Redesigning a nanobody against a Fic family protein

The starting design is a nanobody set against a Fic family protein from Bacteroidota. Nobody has measured binding here, so every structure and outcome is a computer prediction.

Target sequence: MFPAARFLQVSMIEFENEILNNLLDKYEKFDSVFLTDIARVHAELLYIHPFREGNGRTARLLLNLMLRKNGWEILDFTKMNEELFEKYIFAVQSASMKNYQPMIEVIELLL

Starting nanobody: QVQLVESGGGLVQPGRSLRLSCAASGYDIAPYPMAWYRQAPGKQRELVASILISGRPDYADSVKGRFTISRDNGKNTVYLQMNSLKPEDTAVYYCNVKGKNYWGQGTQVTVSS

Predicted starting complex, target first:
């Protein structure tokens, strides 16, 4: 269930204030902080679903930009099969309960 | 200087086993997911197995039930146990730090009568 249109602005302001503004300028270490932050950004943007179309492509682009900025290669979405796609959907749903570990694992599989 | 060094390849008969090792130096692999890839002559490099940071493995369908990936972070090493080897497993096997452009030089595995 995506947020109703009138709550979208509030959801995007909260996303900016609680998540984006708290990101580090640079992640010196590969650790759970970095993986959790990119998983949060990705999953929350998909949940808010701020655009009529292109939410998936926009969320994937942002994730790949964060990876490249911090010295990682971008994700290979050609690895996405039915089984991994089901894990991905579960990961987005899990993020609504603030459980980002499933999304971290999906990201690891797509690296 | 980062180095990944694969070892354990060789020539074996079908049905036999080999264990590959990938020793890392100059780089701590513990916080990274790791993978084994293989490339047969004239073919594209393909993912064989991944091991996630948690230790959870993932396998290509062609090797499920026959290959086992594992890691020993204390030795900075990743392993690939290859059982019930088939001629189609013949390839150069490469170890990789997933998400980084760090690759070993590869180790040749040849499965032939």
């Amino acid at each position: 269930m995506f947020p109703a249109a009138r709550f979208l602005q509030v959801s995007m302001i909260e996303f900016e204030n609680e998540i984006l503004n708290n990101l580090l300028d640079k992640y010196e270490k590969f650790d759970s902080v970095f993986l959790t932050d990119i998983a949060r950004v990705h999953a929350e943007l998909l949940y808010i679903h701020p655009f009529r179309e292109g939410n998936g492509r926009t969320a994937r682009l942002l994730l790949n930009l964060m990876l490249r900025k911090n010295g990682w290669e971008i994700l290979d979405f050609t690895k996405m099969n039915e089984e991994l796609f089901e894990k991905y959907i579960f990961a987005v749903q899990s993020a609504s309960m603030k459980n980002y570990q499933p999304m971290i694992e999906v990201i690891e599989l797509l690296l | 200087q980062v180095q990944l060094v694969e070892s354990g390849g060789g020539l074996v008969q079908p049905g036999r086993s080999l264990r590959l090792s990938c020793a890392a130096s100059g780089y701590d692999i513990a916080p990274y997911p790791m993978a084994w890839y293989r490339q047969a002559p004239g073919k594209q490099r393909e993912l064989v197995a991944s091991i996630l940071i948690s230790g959870r493995p993932d396998y290509a369908d062609s090797v499920k039930g026959r290959f086992t990936i594992s890691r020993d972070n204390g030795k900075n090493t990743v392993y690939l146990q290859m059982n019930s080897l088939k001629p189609e497993d013949t390839a150069v096997y490469y170890c990789n730090v997933k998400g980084k452009n760090y690759w070993g030089q590869g180790t040749q595995v040849t499965v032939s009568s």

Residues are numbered sequentially along each chain, not by an antibody scheme, and every swap is in the binder. In its CDR1 loop, Tyr32 and Pro33 rest on the target's Phe30. In CDR2, Leu52 and Ile53 lie against the target helix bearing Glu108, and Arg56 forms a salt bridge with the target's Glu105. In CDR3, Lys98, Gly99 and Lys100 hydrogen-bond to the target's backbone. This is the first working design, the best so far against which new designs are compared.

1. The first design makes Tyr27→Trp and Pro31→Asp in CDR1 and Asn96→Leu in CDR3. Pro31 only grazes the target's Phe30, and the other two have no lasting contact. Would these swaps be a step backward? No, the prediction is a step forward, and all three are kept. Trp27 reaches the target's Phe30, Asp31 meets its Ser32, and the binder's Val97 gains its Trp72, while Leu96 still has no steady partner. Fuller coverage of the aromatic rings may explain the gain, though no single swap can be credited.

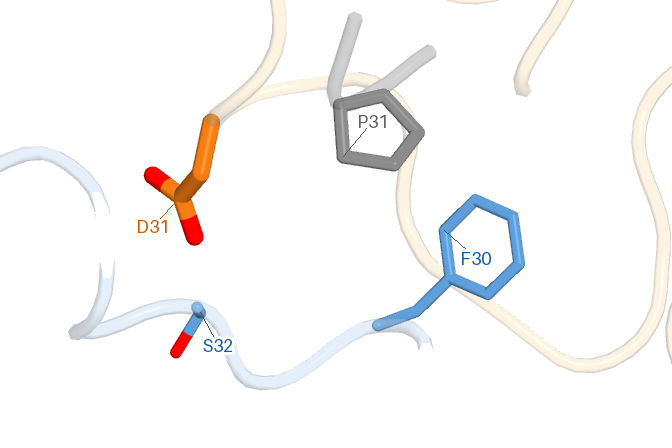
Pro31→Asp beside the target's Phe30 and Ser32, with the old side chain gray, the new one orange and the target's residues blue. Here and below, any dashes link polar atoms that lie close in one sampled model; the text goes by what most predictions agree on, which may be fewer bonds.

2. Leu52 lies against the target's Glu108 and Leu109, while Arg56 pairs with its Glu105 near the like charge of its Lys87. With Leu52→Lys and Arg56→Asp, is binding tightened or loosened? Greatly loosened, by the look of the prediction, which cannot place the binder reliably. Lysine probably suits the target's Leu109 poorly, and aspartate would replace a salt bridge with repulsion.

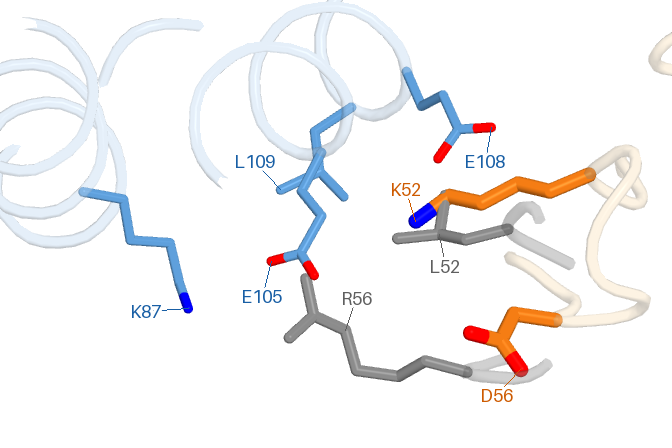
Leu52→Lys and Arg56→Asp with the target's Lys87, Glu105, Glu108 and Leu109.

3. Trp27 touches the target's Phe30, Pro33 its Glu108, and Lys100 its Phe30 and Trp72. How does predicted affinity change with Trp27→Tyr, Pro33→Val and Lys100→Arg? It falls, so the working design stays. Tyr27 has no steady contact, Arg100 keeps only the target's Trp72, and Ile53 no longer nestles against its Glu108. Val33 adds the target's Leu111 and Lys98 bonds to the backbone of its Leu109, but these gains apparently do not cover the losses.

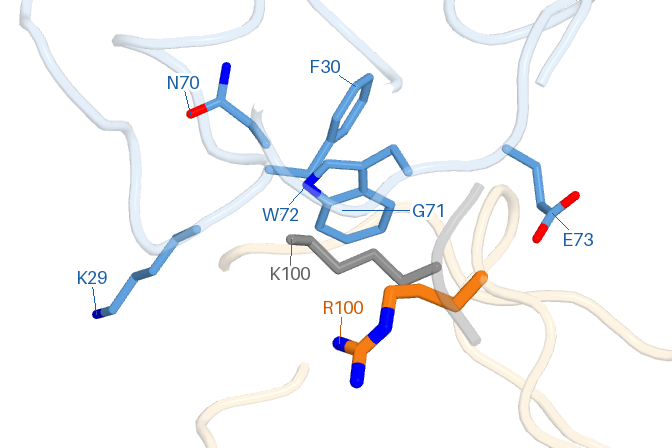
Lys100→Arg with the target's Phe30, Gly71, Trp72 and Glu73.

4. Tyr32 leans on the target's Phe30 and Trp72 and hydrogen-bonds to the backbone of its Phe30, Asp31 and Ser32. Pro33 meets the target's Glu108. Do Tyr32→Asp and Pro33→Lys help or hurt? They hurt predicted binding badly, leaving no dependable arrangement of the two chains. Charged groups are costly to bury beside aromatic rings, and losing proline may also relax the loop's shape.

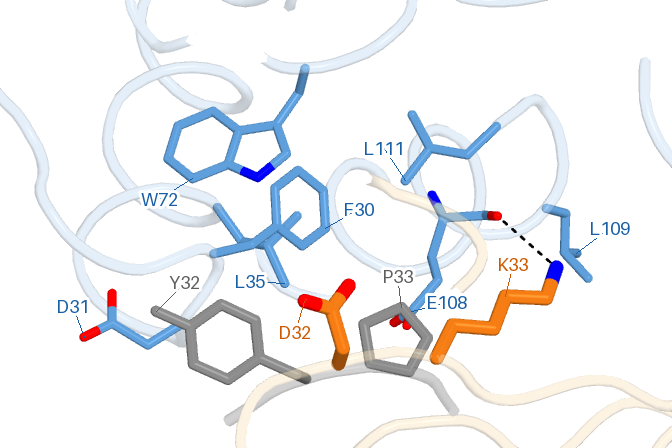
Tyr32→Asp and Pro33→Lys with the target's Phe30, Asp31, Trp72 and Glu108.

5. The binder's Asp31 touches the target's Ser32, and Leu52 its Glu108 and Leu109. Hypothetically, would Asp31→Ser and Leu52→Ile make binding worse or better? Far worse, the model says, and the binder's position becomes uncertain. The old contacts do little to explain such a drop from modest swaps. Isoleucine branches nearer the backbone than leucine and may fit the helix poorly.

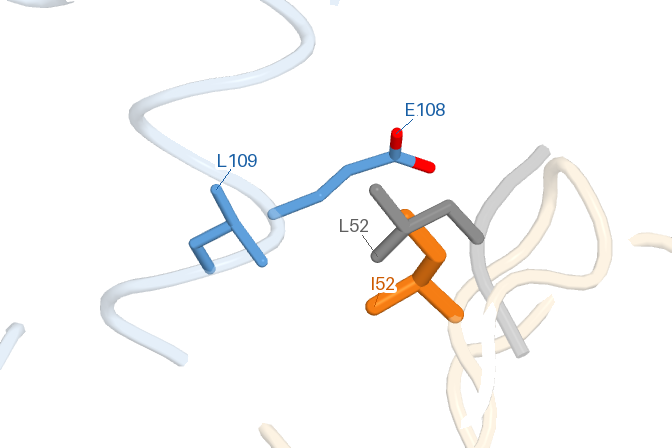
Leu52→Ile with the target's Glu108 and Leu109.

6. Ile53 rests on the target's Glu108 and holds it through a backbone hydrogen bond, while Gly99 pairs backbone to backbone with its Glu73. Would Ile53→Leu and Gly99→Ile set the binder back? Yes, predicted binding worsens sharply, and no trustworthy complex emerges. Backbone pairing needs a close approach, which a bulky side chain at 99 could obstruct.

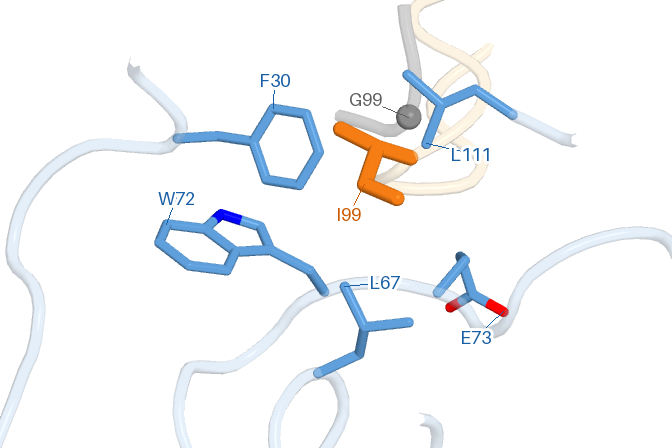
Gly99→Ile with the target's Phe30, Trp72, Glu73 and Leu111.

7. Tyr32 and Val97 both lie against the target's Phe30 and Trp72, with Tyr32 also bonding to nearby backbone and Gly99 to the target's Glu73. With Tyr32→Leu, Val97→Met and Gly99→Tyr, is the hold tighter or looser? Much looser in the model, which finds no convincing placement. Leucine cannot make tyrosine's side-chain hydrogen bonds, and the larger residues at 97 and 99 may crowd the interface.

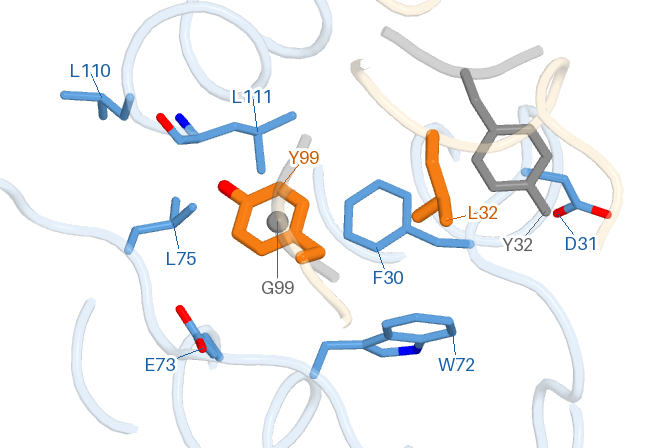
Gly99→Tyr and Tyr32→Leu with the target's Phe30, Asp31, Trp72 and Glu73.

8. Lys100 shares the target's Phe30 and Trp72 with Tyr32, and Pro33 sits against its Glu108. What happens to predicted affinity with Tyr32→Arg, Pro33→Asn and Lys100→Met? It falls steeply, and the docking is too uncertain to read. Putting a charge and a polar amide into CDR1 plausibly spoils its fit against a largely nonpolar patch, although Met100 could contribute.

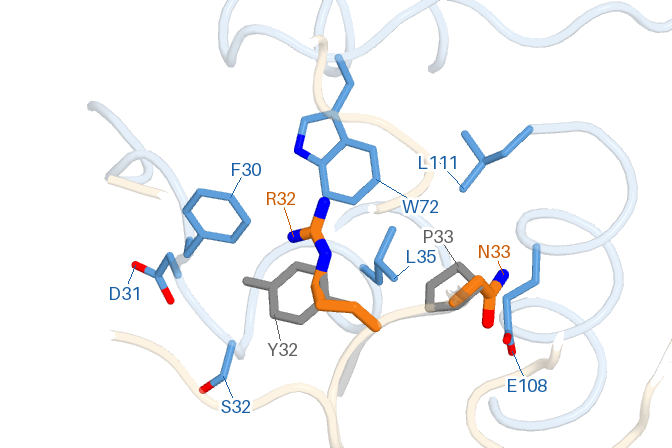
Tyr32→Arg and Pro33→Asn, laid onto the earlier design's pose, with the target's Phe30, Trp72 and Glu108.

9. Lys98 lies along the target's Leu111 and hydrogen-bonds to the backbone of its Glu108. The binder's Asp31 meets the target's Ser32, and Pro33 its Glu108. Do Asp31→Thr, Pro33→Tyr and Lys98→Leu help or hurt? They hurt a great deal in the prediction, and the binder finds no settled seat. Leucine lacks the amino group for that hydrogen bond, and tyrosine may be too large for proline's place.

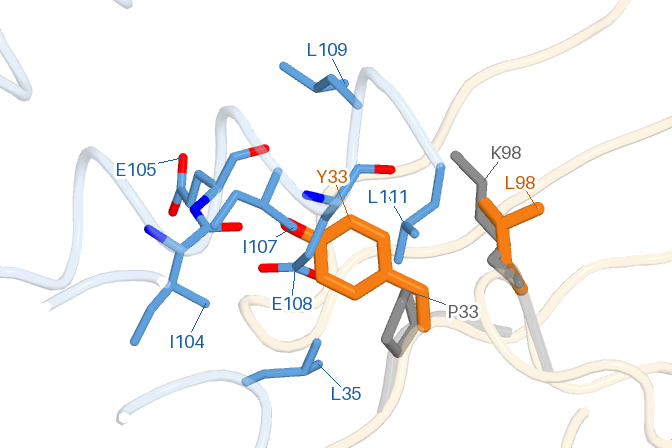
Lys98→Leu and Pro33→Tyr, laid onto the earlier design's pose, with the target's Glu108, Leu109 and Leu111.

10. Tyr32 still has its backbone partners on the target and its contacts with Phe30 and Trp72 there, whereas Asp58 in CDR2 now has no steady contact. Would Tyr32→Ser and Asp58→Tyr make the binder worse or better? Better, as computed, and both swaps enter the working design. The binder shifts, with its Ser32 keeping only the target's Trp72 and Tyr58 reaching its Leu109. Trp27 gains the target's Trp72, Pro33 its Leu111 and Ile53 its Phe30, while Val97 leaves its Trp72. Tyr32 is thus dispensable here, perhaps because a small, neutral replacement lets the loops resettle while the new ring adds nonpolar contact.

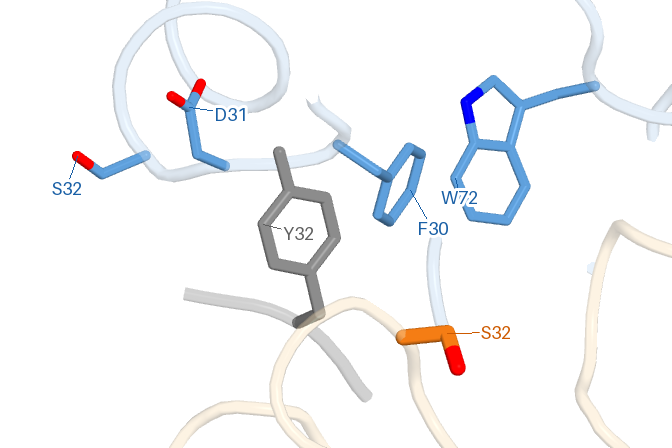
Tyr32→Ser with the target's Phe30, Asp31, Ser32 and Trp72.

11. Pro33 now nestles among the target's Phe30, Glu108 and Leu111, Leu52 spans its Glu105, Glu108 and Leu109, and Gly99 still pairs with its Glu73. Would Pro33→Asn, Leu52→Ile and Gly99→Asp be a step backward? Yes, a long one in predicted binding, with no credible docking. Asparagine and aspartate bring polar groups into close, mostly nonpolar surroundings, and Ile52 may again be the wrong shape.

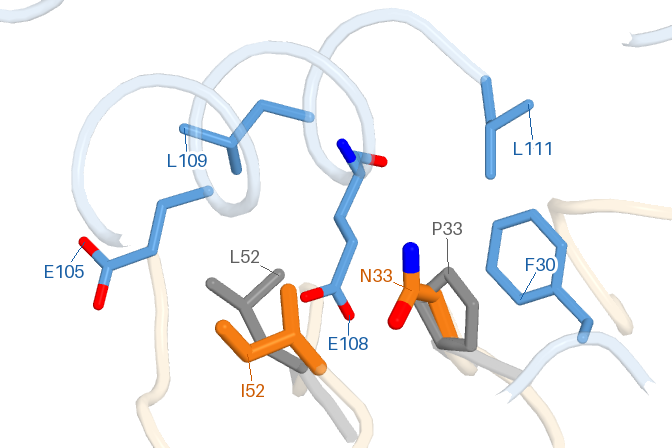
Leu52→Ile and Pro33→Asn, laid onto the earlier design's pose, with the target's Phe30, Glu105, Glu108, Leu109 and Leu111.

12. Trp27 touches the target's Trp72, and Pro33 its Phe30, Glu108 and Leu111. Lys98 also lies on that leucine and bonds to the backbone of the target's Glu108 and Leu109. With Trp27→Tyr, Pro33→Tyr and Lys98→Arg, is binding tightened or loosened? Loosened severely, to judge by a model that cannot fix the binder's position. Arginine keeps the charge, but its broad tip and the ring at 33 may both want more room than exists.

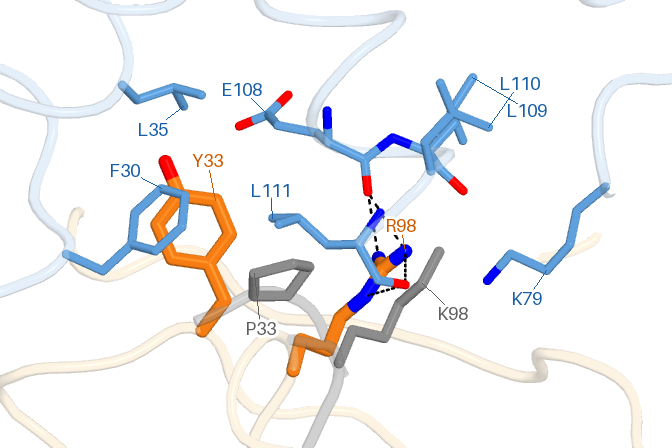
Lys98→Arg and Pro33→Tyr with the target's Phe30, Glu108, Leu109 and Leu111.

13. Leu52 covers the target's Glu105, Glu108 and Leu109, Lys98 bonds to the backbone of the latter two, and Gly99 pairs with its Glu73. Where does predicted affinity go with Leu52→Arg, Lys98→Met and Gly99→Ser? Far down, and the complex is left unresolved. Methionine cannot donate lysine's hydrogen bonds, and arginine puts a charge by the target's Leu109. Either could suffice, so little is learned about serine.

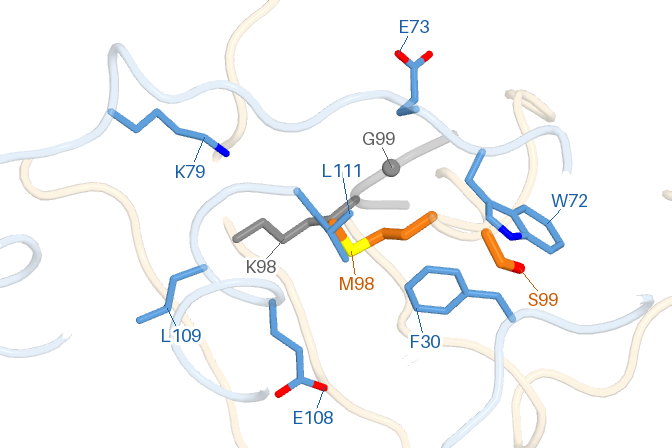
Lys98→Met and Gly99→Ser with the target's Glu73, Glu108, Leu109 and Leu111.

14. The binder's Asp31 now forms a salt bridge with the target's Lys29, while Pro33 and Lys98 both meet its Glu108 and Leu111. Do Asp31→Val, Pro33→Asn and Lys98→Leu help or hurt? They hurt heavily in the prediction, and no placement can be trusted. Giving up a salt bridge, proline's rigidity and lysine's hydrogen bonds together probably removes too much support.

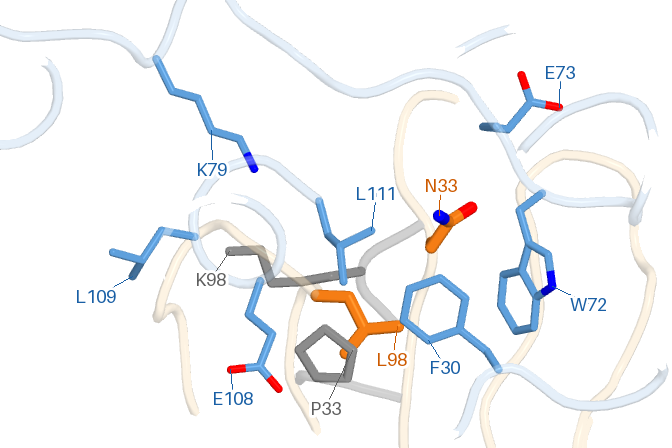
Lys98→Leu and Pro33→Asn with the target's Phe30, Glu108, Leu109 and Leu111.

15. Trp27 rests on the target's Trp72, and Gly99 touches only its Glu73, through the backbone. Would Trp27→Tyr and Gly99→Ala make binding worse or better? Better, by the prediction, and both are carried forward. Tyr27 keeps the target's Trp72, and Ala99 preserves the backbone bond while reaching its Phe30. Arg56 settles against the target's Glu105, and the binder's Ser32 loses its Trp72. A methyl group may fill a gap too small for larger side chains, though alanine is not tested alone.

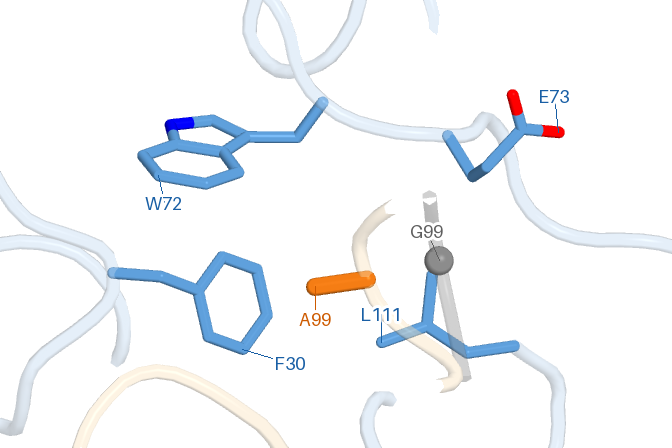
Gly99→Ala with the target's Phe30, Trp72, Glu73 and Leu111.

16. Leu52 lies across the target's Glu105, Glu108 and Leu109, and Ile53 touches its Phe30 and Glu108, with a backbone bond to the latter. Would Leu52→Met and Ile53→Leu be a step backward? No, predicted binding more or less stands still, and the working design is unchanged. Met52 and Leu53 keep these contacts, Leu53 adds the target's Asp31 and Leu35, and Tyr58 gains its Leu84, all without clear benefit. That leucine is tolerated at 53 suggests Ile99 was the trouble in design 6.

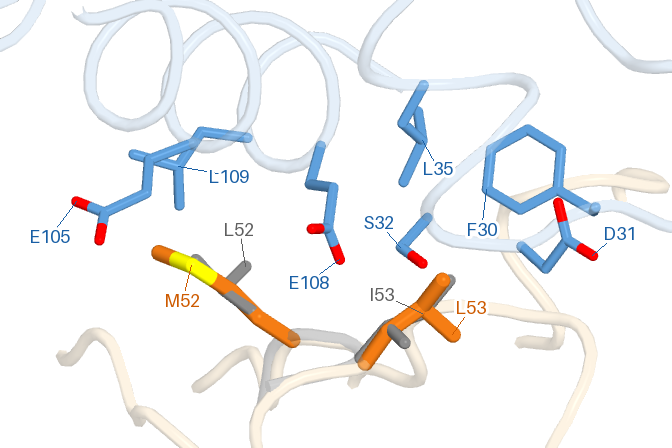
Ile53→Leu and Leu52→Met with the target's Phe30, Asp31, Leu35, Glu105, Glu108 and Leu109.

The best overall is design 15, with a confidently modelled interface and far better predicted binding than the start. It carries Pro31→Asp, Tyr32→Ser, Asp58→Tyr, Asn96→Leu and Gly99→Ala, with position 27 back at tyrosine.

Final nanobody: QVQLVESGGGLVQPGRSLRLSCAASGYDIADSPMAWYRQAPGKQRELVASILISGRPYYADSVKGRFTISRDNGKNTVYLQMNSLKPEDTAVYYCLVKAKNYWGQGTQVTVSS

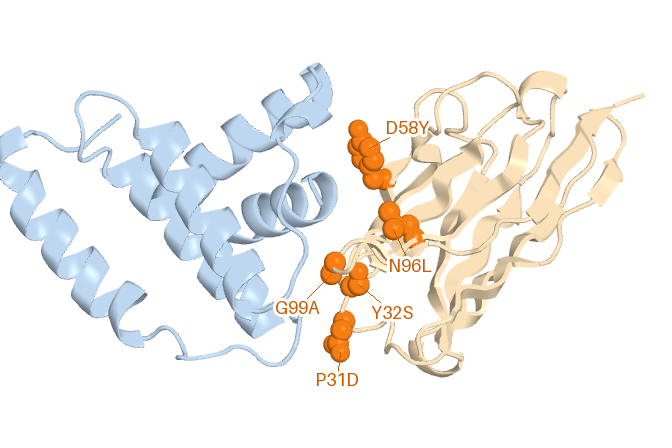
The whole final complex, with the target pale blue, the binder pale orange and the side chains that differ from the start as orange spheres.

Against this target, the predictions favor close nonpolar contact held in register by backbone hydrogen bonds. On the target's loops, they favor an aromatic ring at binder position 27 against Trp72, compact Pro33 among Phe30, Glu108 and Leu111, and tiny Ala99 touching Phe30 while pairing with Glu73. The binder's Lys100 lies on the target's Trp72 and bonds to the backbone of its Gly71.

Along the target's helices, they favor leucine or methionine at binder position 52 and isoleucine or leucine at 53. Arg56 pairs with the target's Glu105, and Lys98 bonds to the backbone of its Glu108 and Leu109. Tyr58 covers the target's Lys87 and Leu109 and hydrogen-bonds to its Glu83.

The predictions disfavor designs that replace the binder's Pro33, Lys98 or Asp31, put a charge at 32 or 52, use isoleucine at 52, or go beyond alanine at 99. Since swaps always come in groups, each warning is an inference, firmest where it recurs, as at 33 and 98.